Side-chain replacements in a minibinder against a Motilimonas BLUF domain-containing protein

The site on this BLUF domain-containing protein from Motilimonas posed a mixed chemical problem: a binder had to cover aromatic and aliphatic side chains while satisfying the serines, histidines, charged groups and exposed backbone around them.

Target sequence: MNLYRIVYASTLSESFNSQDIEHILASSRRNNKKQDVSGMLLFSHRYFLQCLEGSRDNINQTYQRILSDERHCRVTIVSYENVTQREFCAWSMGYVPESHLTRELLFKFSASATFDPYTLSNVSALALLKSLHGTVI

Starting 84-residue minibinder: SLKEKIKEKMEEFEEIALDKGVNPKDKEAMKILKKIVKEVAELLKEYAPESYEKYKKAAKGDLDDASDLAYQFTLLQIEFRRLN

The predicted pose of the binder on its target:
Amino acid sequence: MNLYRIVYASTLSESFNSQDIEHILASSRRNNKKQDVSGMLLFSHRYFLQCLEGSRDNINQTYQRILSDERHCRVTIVSYENVTQREFCAWSMGYVPESHLTRELLFKFSASATFDPYTLSNVSALALLKSLHGTVI
Amino acid sequence: SLKEKIKEKMEEFEEIALDKGVNPKDKEAMKILKKIVKEVAELLKEYAPESYEKYKKAAKGDLDDASDLAYQFTLLQIEFRRLN
Repeated sequence: MNLYRIVYASTLSESFNSQDIEHILASSRRNNKKQDVSGMLLFSHRYFLQCLEGSRDNINQTYQRILSDERHCRVTIVSYENVTQREFCAWSMGYVPESHLTRELLFKFSASATFDPYTLSNVSALALLKSLHGTVI
Repeated sequence: SLKEKIKEKMEEFEEIALDKGVNPKDKEAMKILKKIVKEVAELLKEYAPESYEKYKKAAKGDLDDASDLAYQFTLLQIEFRRLN
């Protein structure tokens, strides 16, 4: 009934290090499981593209924490919508490193073979994330 | 320079991944990608030894799972970016 999906892009801070990604993944999985939030994170050494699904209240609460996190900046909503079903229900936070993005896959969903989540439409961003379902860790 | 050598090896990985993917069914590509990741990790150990614990797994070359290989490469990219 009250199921929402948010997709957002962000840029890793200049001081971001490899321990930060490990901490983000661990804390996201813990917090999301507690709040019945599911989702997927596509990440590179420069950008996050993240999808979260759950109740309106839990998504908004999670997004507020995301906005205040200094480990990234330029947090930009790609889409926020009421949905009828989850697309990533298998994971509290699945993740996919950028190296799984081939030139062919990038051309399918974007105007170039470069991963820049700020240039993706909401429809293309969700479709890209769905196409990576089999590579999720 | 050591910095230039690391950058060249990382670009080699990126081009293979863009062209062929990090695909466990492509055994020859996987062998090359695993070798590059190990080489980058060893060069980073020399370049920034204080960070070695963060990429020790990649330096040991024990990366049989394609998604873990891709993840470890991203950790190397993050560390190299931070140091430069």

All structures and effects described here were predicted by a model, not measured, and real binding may differ. Each variant was compared with its parent, the best design up to that point. Replacements were all in the binder, and target residues are identified as such.

1. This variant had phenylalanine in place of both Leu18 and Asp19 (helix 1), serine in place of Lys54 (helix 3) and lysine in place of Glu79 (helix 4). The first pair lay by target Arg103, Lys54 touched target Gln19, and Glu79 hydrogen-bonded to target Ser18. Following these replacements, the complex showed greatly impaired predicted binding. Both rings met target Arg103, but binder Glu15 lost its salt bridge there and Lys79 made no stable contact. The lost polar bonds may have outweighed the added packing.

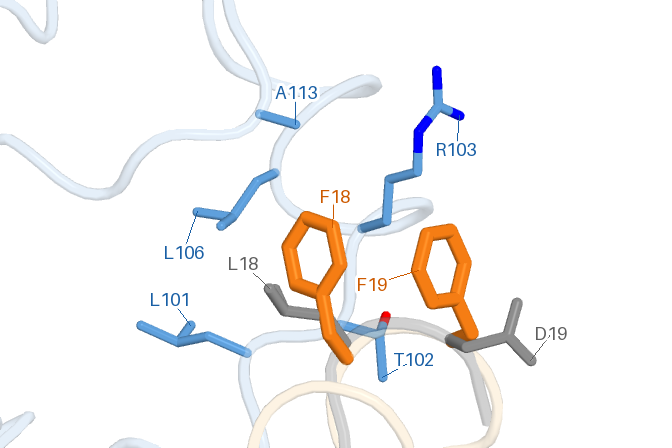
Phenylalanine in place of Leu18 and Asp19 near target Thr102, Arg103 and Ala113, with old side chains gray, new ones orange and target residues blue. These views use one predicted model apiece and draw its polar contacts as dashes; some don't hold up in repeat predictions, and the text doesn't count them.

2. Helix 4 received valine in place of Ala70, serine in place of Tyr71, leucine in place of Phe73 and proline in place of Gln77. The originals lay against target Pro97, Phe43, Tyr95 and His45 and grazed target Ser99. The change was predicted to hurt binding severely. No reliable complex emerged; losing the tyrosine ring or distorting the helix with proline could have been responsible.

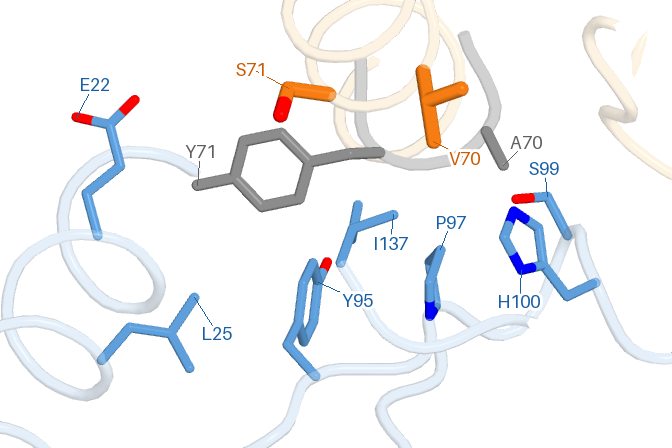
Serine in place of Tyr71 and valine in place of Ala70, with target Tyr95 and Pro97.

3. Leucine stood in place of Phe13, isoleucine of Leu18, and glutamine of both Asp19 and Ser67. The helix 1 residues had bordered target Ser99 and Arg103, while Ser67 in helix 4 hydrogen-bonded to target His100 and Thr135. The change sharply decreased predicted affinity. Ile18 kept the leucine's backbone bond to target Arg103, but Gln67 lost the serine's bonds, perhaps because it was too long.

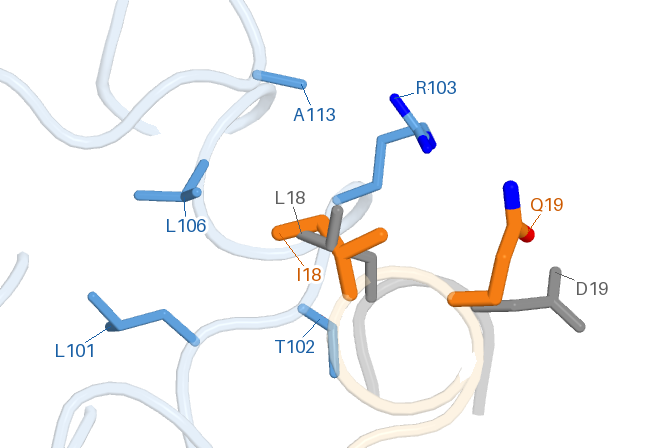
Isoleucine in place of Leu18 and glutamine in place of Asp19, with target Thr102 and Arg103.

4. Glutamate in place of Leu18, which rested on target Arg103, accompanied methionine in place of Tyr71, which covered target Phe43 and Tyr95. For predicted binding, the pair was highly detrimental. Glu18 gained a salt bridge to target Arg103 as Glu15 lost its own, and Met71 exchanged target Phe43 for Ile137. A flexible chain probably covered the aromatic patch less well than a ring.

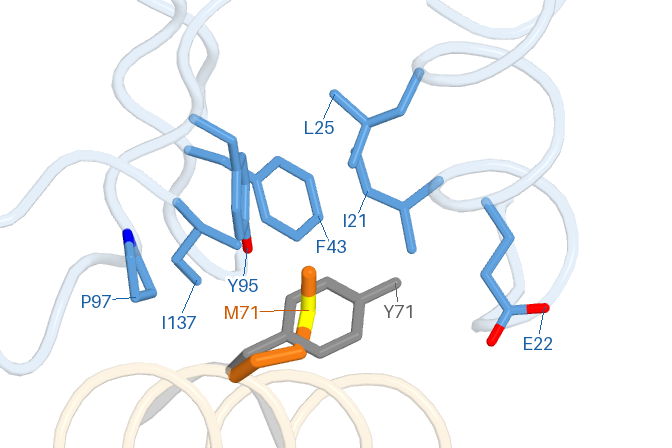
Methionine in place of Tyr71, with target Phe43, Tyr95 and Ile137.

5. Helix 4 took valine in place of Ser67, the partner of target His100 and Thr135, and asparagine in place of Leu75, which lay on target Ser18. Following these replacements, modelled binding was much impaired. Asn75 still met target Ser18, while Val67 touched only target Ile137. Removing a hydroxyl at one position and nonpolar surface at the other may both have mattered.

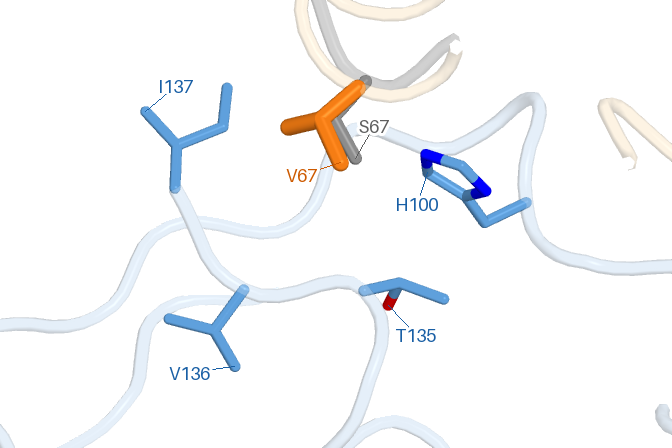
Valine in place of Ser67, with target His100, Thr135 and Ile137.

6. This variant placed leucine at Phe13, proline at Glu15, tryptophan at Leu18 and glutamine at Glu79. Phe13 had grazed target Ser99, Glu15 and Leu18 held target Arg103, and Glu79 bonded to target Ser18. The change badly hurt computed binding. The binder could not be positioned with confidence, possibly because proline and a bulky indole disturbed helix 1.

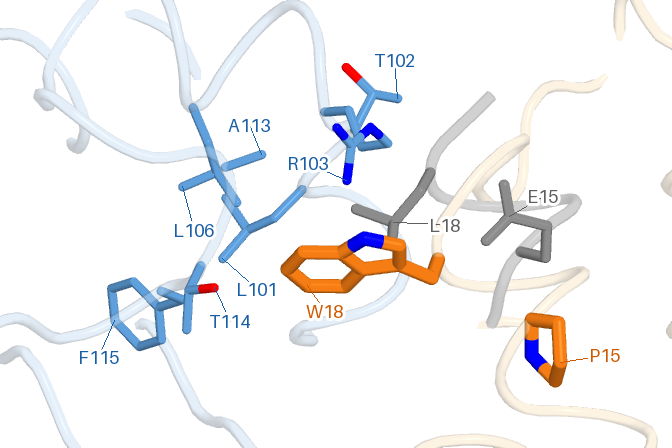
Tryptophan in place of Leu18 and proline in place of Glu15, with target Arg103 and Leu106.

7. Isoleucine in place of Ala17, a helix 1 residue skimming target Ser99, Leu101 and Thr102, came with valine in place of Leu75, beside target Ser18. The change greatly decreased expected affinity. Ile17 pressed on target Ser99 and Val75 retained its contact, yet binder Ser67 lost its hydrogen bonds. The β-branched side chains may have shifted how the helices sat.

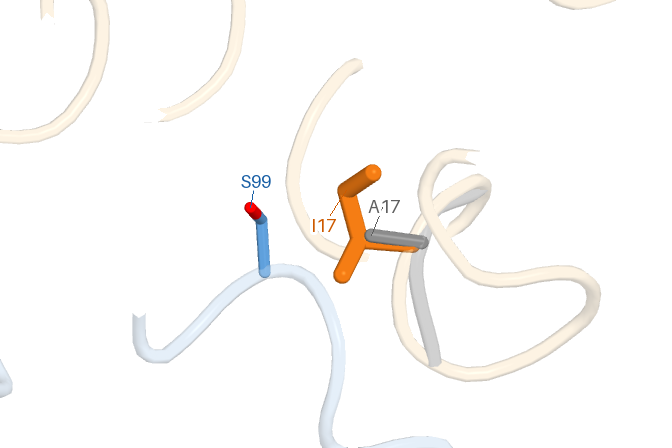
Isoleucine in place of Ala17, with target Ser99.

8. Leucine stood in place of loop residue Val22, and in helix 4 methionine replaced Ala66, arginine Gln77 and isoleucine Arg81. The originals bordered target Ser99, His100 and His45, and Arg81 also bonded to the backbone of target Leu12 and Ser13. For predicted binding, the set was detrimental. Leu22 and Met66 leaned on target His100 and Arg77 paired with target Glu98, but these gains apparently did not offset the backbone bonds that isoleucine could not supply.

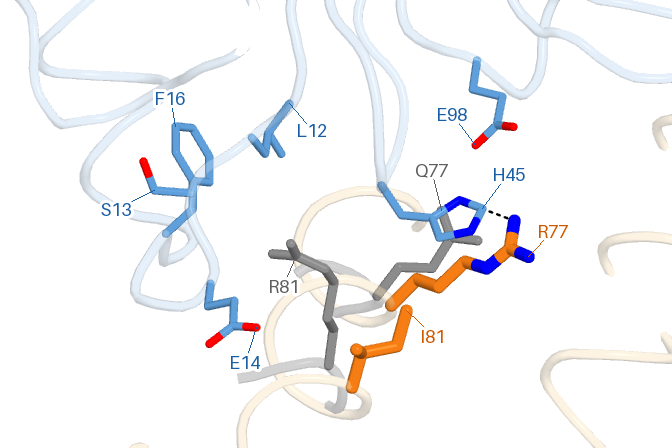
Isoleucine in place of Arg81 and arginine in place of Gln77, with target Leu12, Ser13, His45 and Glu98.

9. Glutamine was put in place of both Leu18, on target Arg103, and Tyr71, on target Phe43 and Tyr95. Following this change, the complex showed far poorer predicted binding. Gln18 added a hydrogen bond to target Arg103, but Gln71 left target Phe43, and binder Ser67 and Glu79 lost bonds. Polar amides seemed poor substitutes for hydrophobic surface.

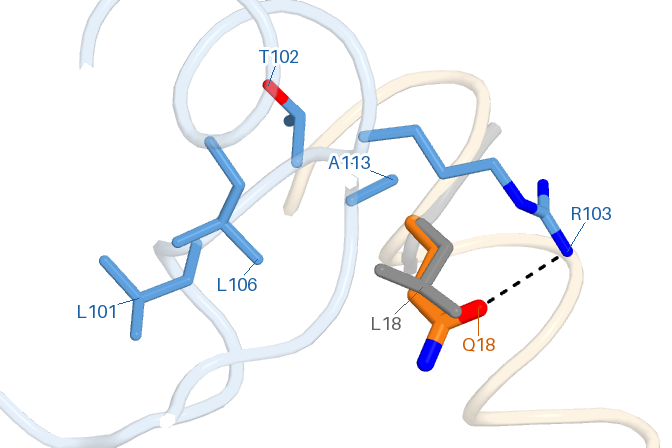
Glutamine in place of Leu18, with target Arg103 and Leu106.

10. This variant had glutamine in place of Glu15, isoleucine in place of Ala70 and Tyr71, and methionine in place of Leu75. Glu15 had paired with target Arg103, and the others covered target Pro97, Phe43, Tyr95 and Ser18. The change was expected to hurt binding greatly. No dependable arrangement was found; adjacent branched side chains may have fitted badly where a methyl group and a flat ring had been.

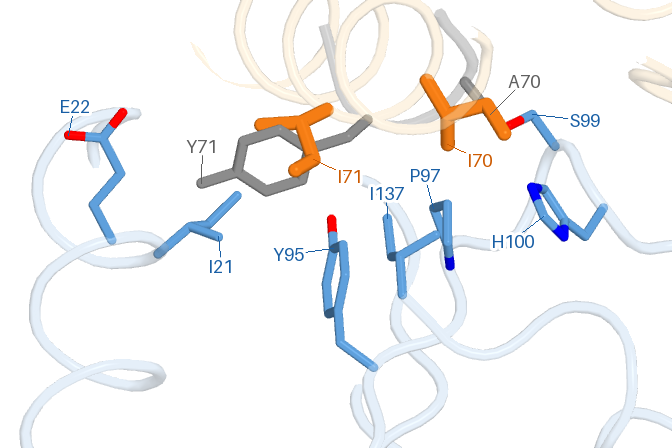
Isoleucine in place of Tyr71 and Ala70, with target Tyr95 and Pro97.

11. Serine replaced Asp19, proline replaced Ser67, and alanine replaced both Gly21 and Ile78. Asp19 and loop residue Gly21 had brushed target Arg103 and Thr102, Ser67 bonded to target His100 and Thr135, and Ile78 in helix 4 nestled against target Phe16, Asn17 and His45. The change steeply decreased computed affinity. The binding geometry was uncertain, plausibly because helix 4 lost hydrophobic bulk and a hydrogen-bonding group together.

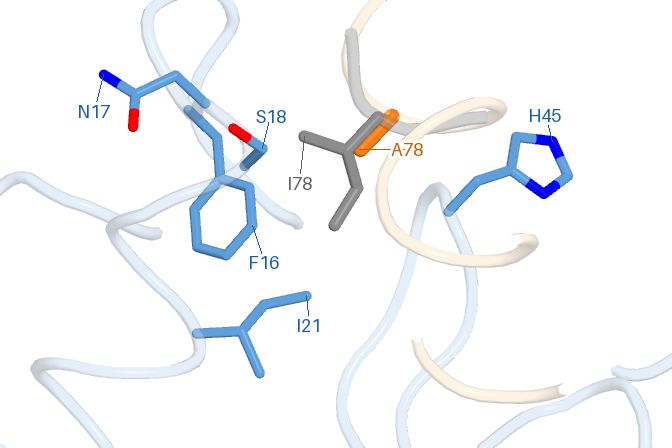
Alanine in place of Ile78, with target Phe16, Asn17 and His45.

12. Isoleucine stood in place of Lys54, serine of Ala59, asparagine of Gln72 and glutamine of Asn84. Only Lys54, against target Gln19, had made a lasting contact. For predicted binding, the set was beneficial, and this variant became the parent. Ile54 spanned target Asn17, Ser18 and Gln19, and binder Ala58 and Leu75 gained contacts with target Ser18, although Ser67 lost its bond to target His100. Closer seating of helix 3 may have helped, but no replacement was tested alone.

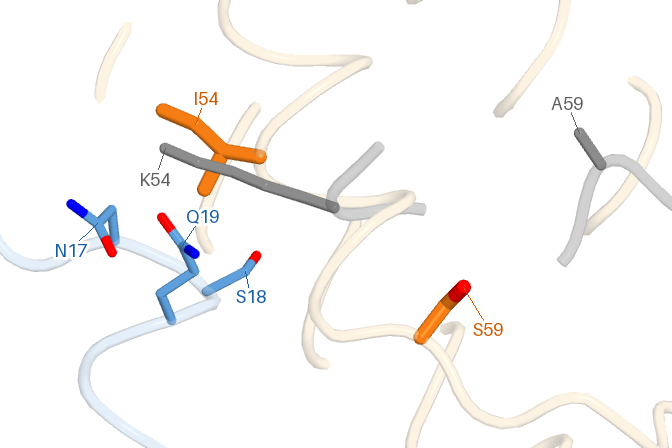
Isoleucine in place of Lys54 and serine in place of Ala59, with target Asn17, Ser18 and Gln19.

13. The new parent received tyrosine in place of Phe13, which grazed target Ser99, and lysine in place of Arg82, which lay along target Ser15, Phe16 and Asn17. Following these replacements, predicted binding was impaired. Tyr13 hydrogen-bonded to target Ser99, but Lys82 scarcely reached the target loop and helix 3 lost some packing. Arginine's broad guanidinium group probably covered that loop better.

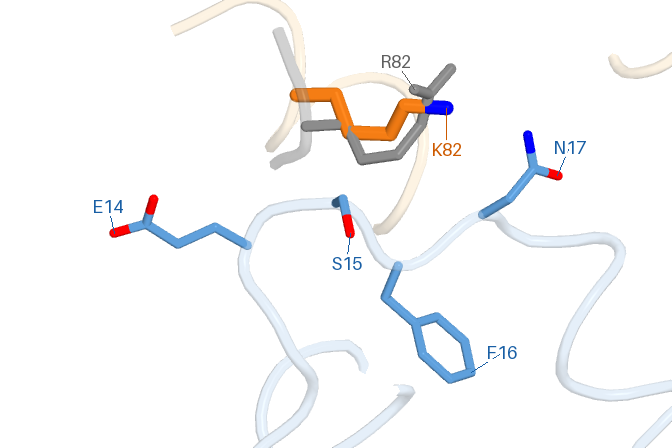
Lysine in place of Arg82, with target Ser15, Phe16 and Asn17.

14. Helix 4 took lysine in place of Ser67, threonine in place of Gln77, and leucine in place of Tyr71 and Glu79. The originals had touched target Ile137, His45, Phe43, Tyr95 and Ser18. The change severely hurt modelled binding. No trustworthy complex resulted, presumably because aromatic packing and hydrogen bonding were disrupted at once.

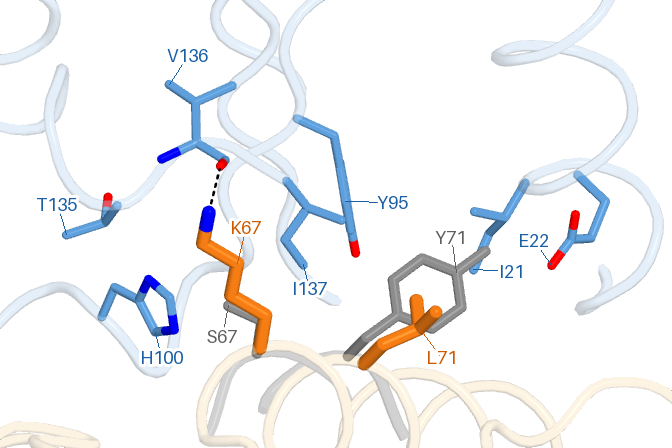
Leucine in place of Tyr71 and lysine in place of Ser67, with target Tyr95, His100 and Ile137.

15. Lysine returned in place of Ile54, with phenylalanine in place of Tyr55, serine of Ala58 and proline of Ala66. The helix 3 residues had faced target Asn17 to Gln19, and Ala66 skimmed target His100. The change did not appreciably alter predicted affinity, and the parent was kept. The backbones of Lys54 and Phe55 bonded to target Ser18, and Ser58 bonded to target Glu22, perhaps compensating for lost packing. Pro66 remained peripheral.

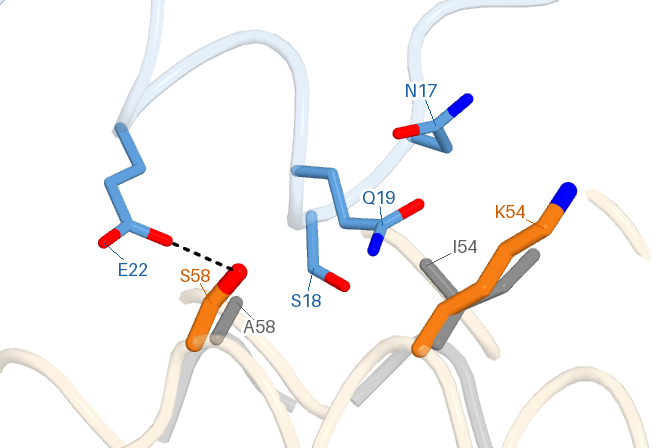
Lysine in place of Ile54 and serine in place of Ala58, with target Ser18, Gln19 and Glu22.

16. Tryptophan stood in place of Phe13, glutamine of both Tyr55 and Arg81, and arginine of Tyr71. Phe13 and Tyr55 had brushed target Ser99 and Ser18, Tyr71 covered the aromatic patch, and Arg81 bonded to target Leu12, Ser13 and His45. For computed binding, the set was detrimental. Trp13 bonded to target Ser99, but Arg71 missed target Phe43 and Gln81 held only target His45, losses that probably dominated.

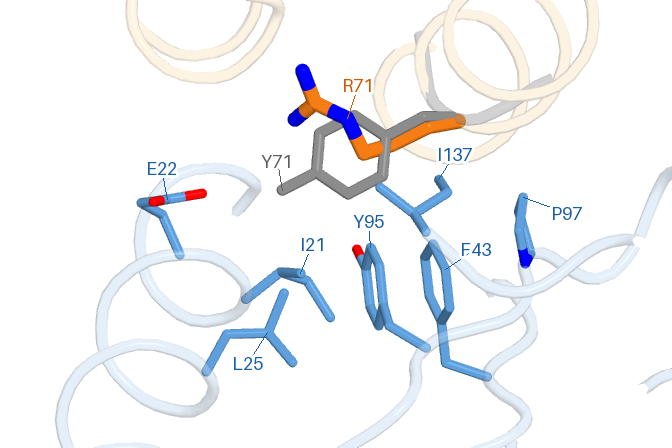
Arginine in place of Tyr71, with target Phe43 and Tyr95.

17. Asparagine in place of Leu18, the partner of target Arg103, accompanied tyrosine in place of Phe73, at the edge of target Ser99. Following these replacements, expected binding was greatly impaired. The binder had no well-defined placement. Lost leucine packing was a plausible cause, although the added hydroxyl could not be excluded.

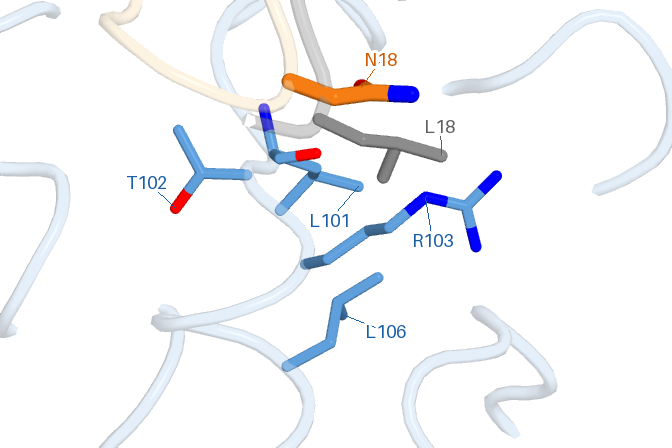
Asparagine in place of Leu18, with target Arg103 and Leu106.

18. Glutamine stood in place of Leu33, in helix 2 away from the interface, and asparagine in place of Ser67, which in this parent touched only target Ile137. The change helped predicted binding, and both replacements were kept. Asn67 retained that contact and restored a hydrogen bond to target His100, while binder Ala17 settled against target Ser99. The short amide may have had suitable reach, though an indirect effect of Gln33 remained possible.

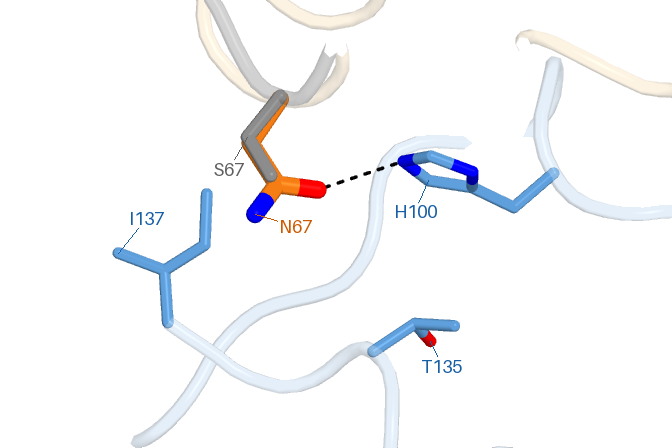
Asparagine in place of Ser67, with target His100, Thr135 and Ile137.

Variant 18 was the best design overall, with a confidently modelled interface and far better predicted binding than the start. It carried Gln33, Ile54, Ser59, Asn67, Asn72 and Gln84.

Final sequence: SLKEKIKEKMEEFEEIALDKGVNPKDKEAMKIQKKIVKEVAELLKEYAPESYEIYKKASKGDLDDANDLAYNFTLLQIEFRRLQ

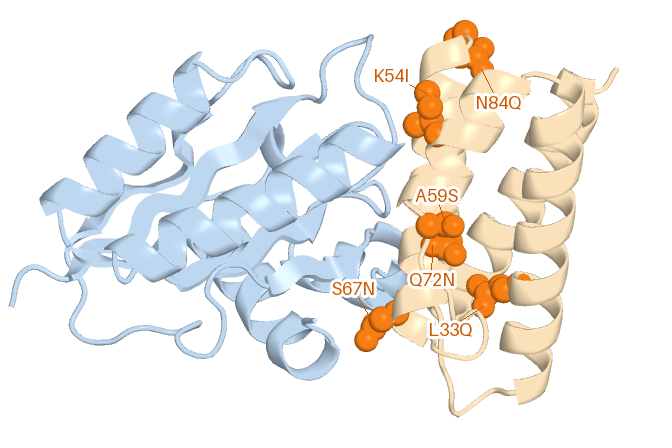
The final complex, with the target pale blue, the binder pale orange and side chains that differ from the start as orange spheres.

Because replacements always came in groups, preferences at single positions were inferences. The predictions favored an interface carried by binder helix 4: a small residue at 70 against target Pro97, an aromatic ring at 71 over target Phe43 and Tyr95, and aliphatic bulk at 75 and 78 along target Phe16 to Ser18. Around these, they favored a short hydrogen-bonding side chain at 67 for target His100, glutamate at 79 for target Ser18, and arginines at 81 and 82 for the target loop from Leu12 to Asn17. Binder Leu18 supported one flank at target Arg103, while helix 3 accepted either nonpolar packing or hydrogen bonding at 54 and 58.

The predictions disfavored variants that removed the ring at 71, replaced Leu18, put long or nonpolar residues at 67, or introduced proline at helical positions in firm contact with the target. They also did not reward new salt bridges or hydrogen bonds that came with the loss of these central contacts.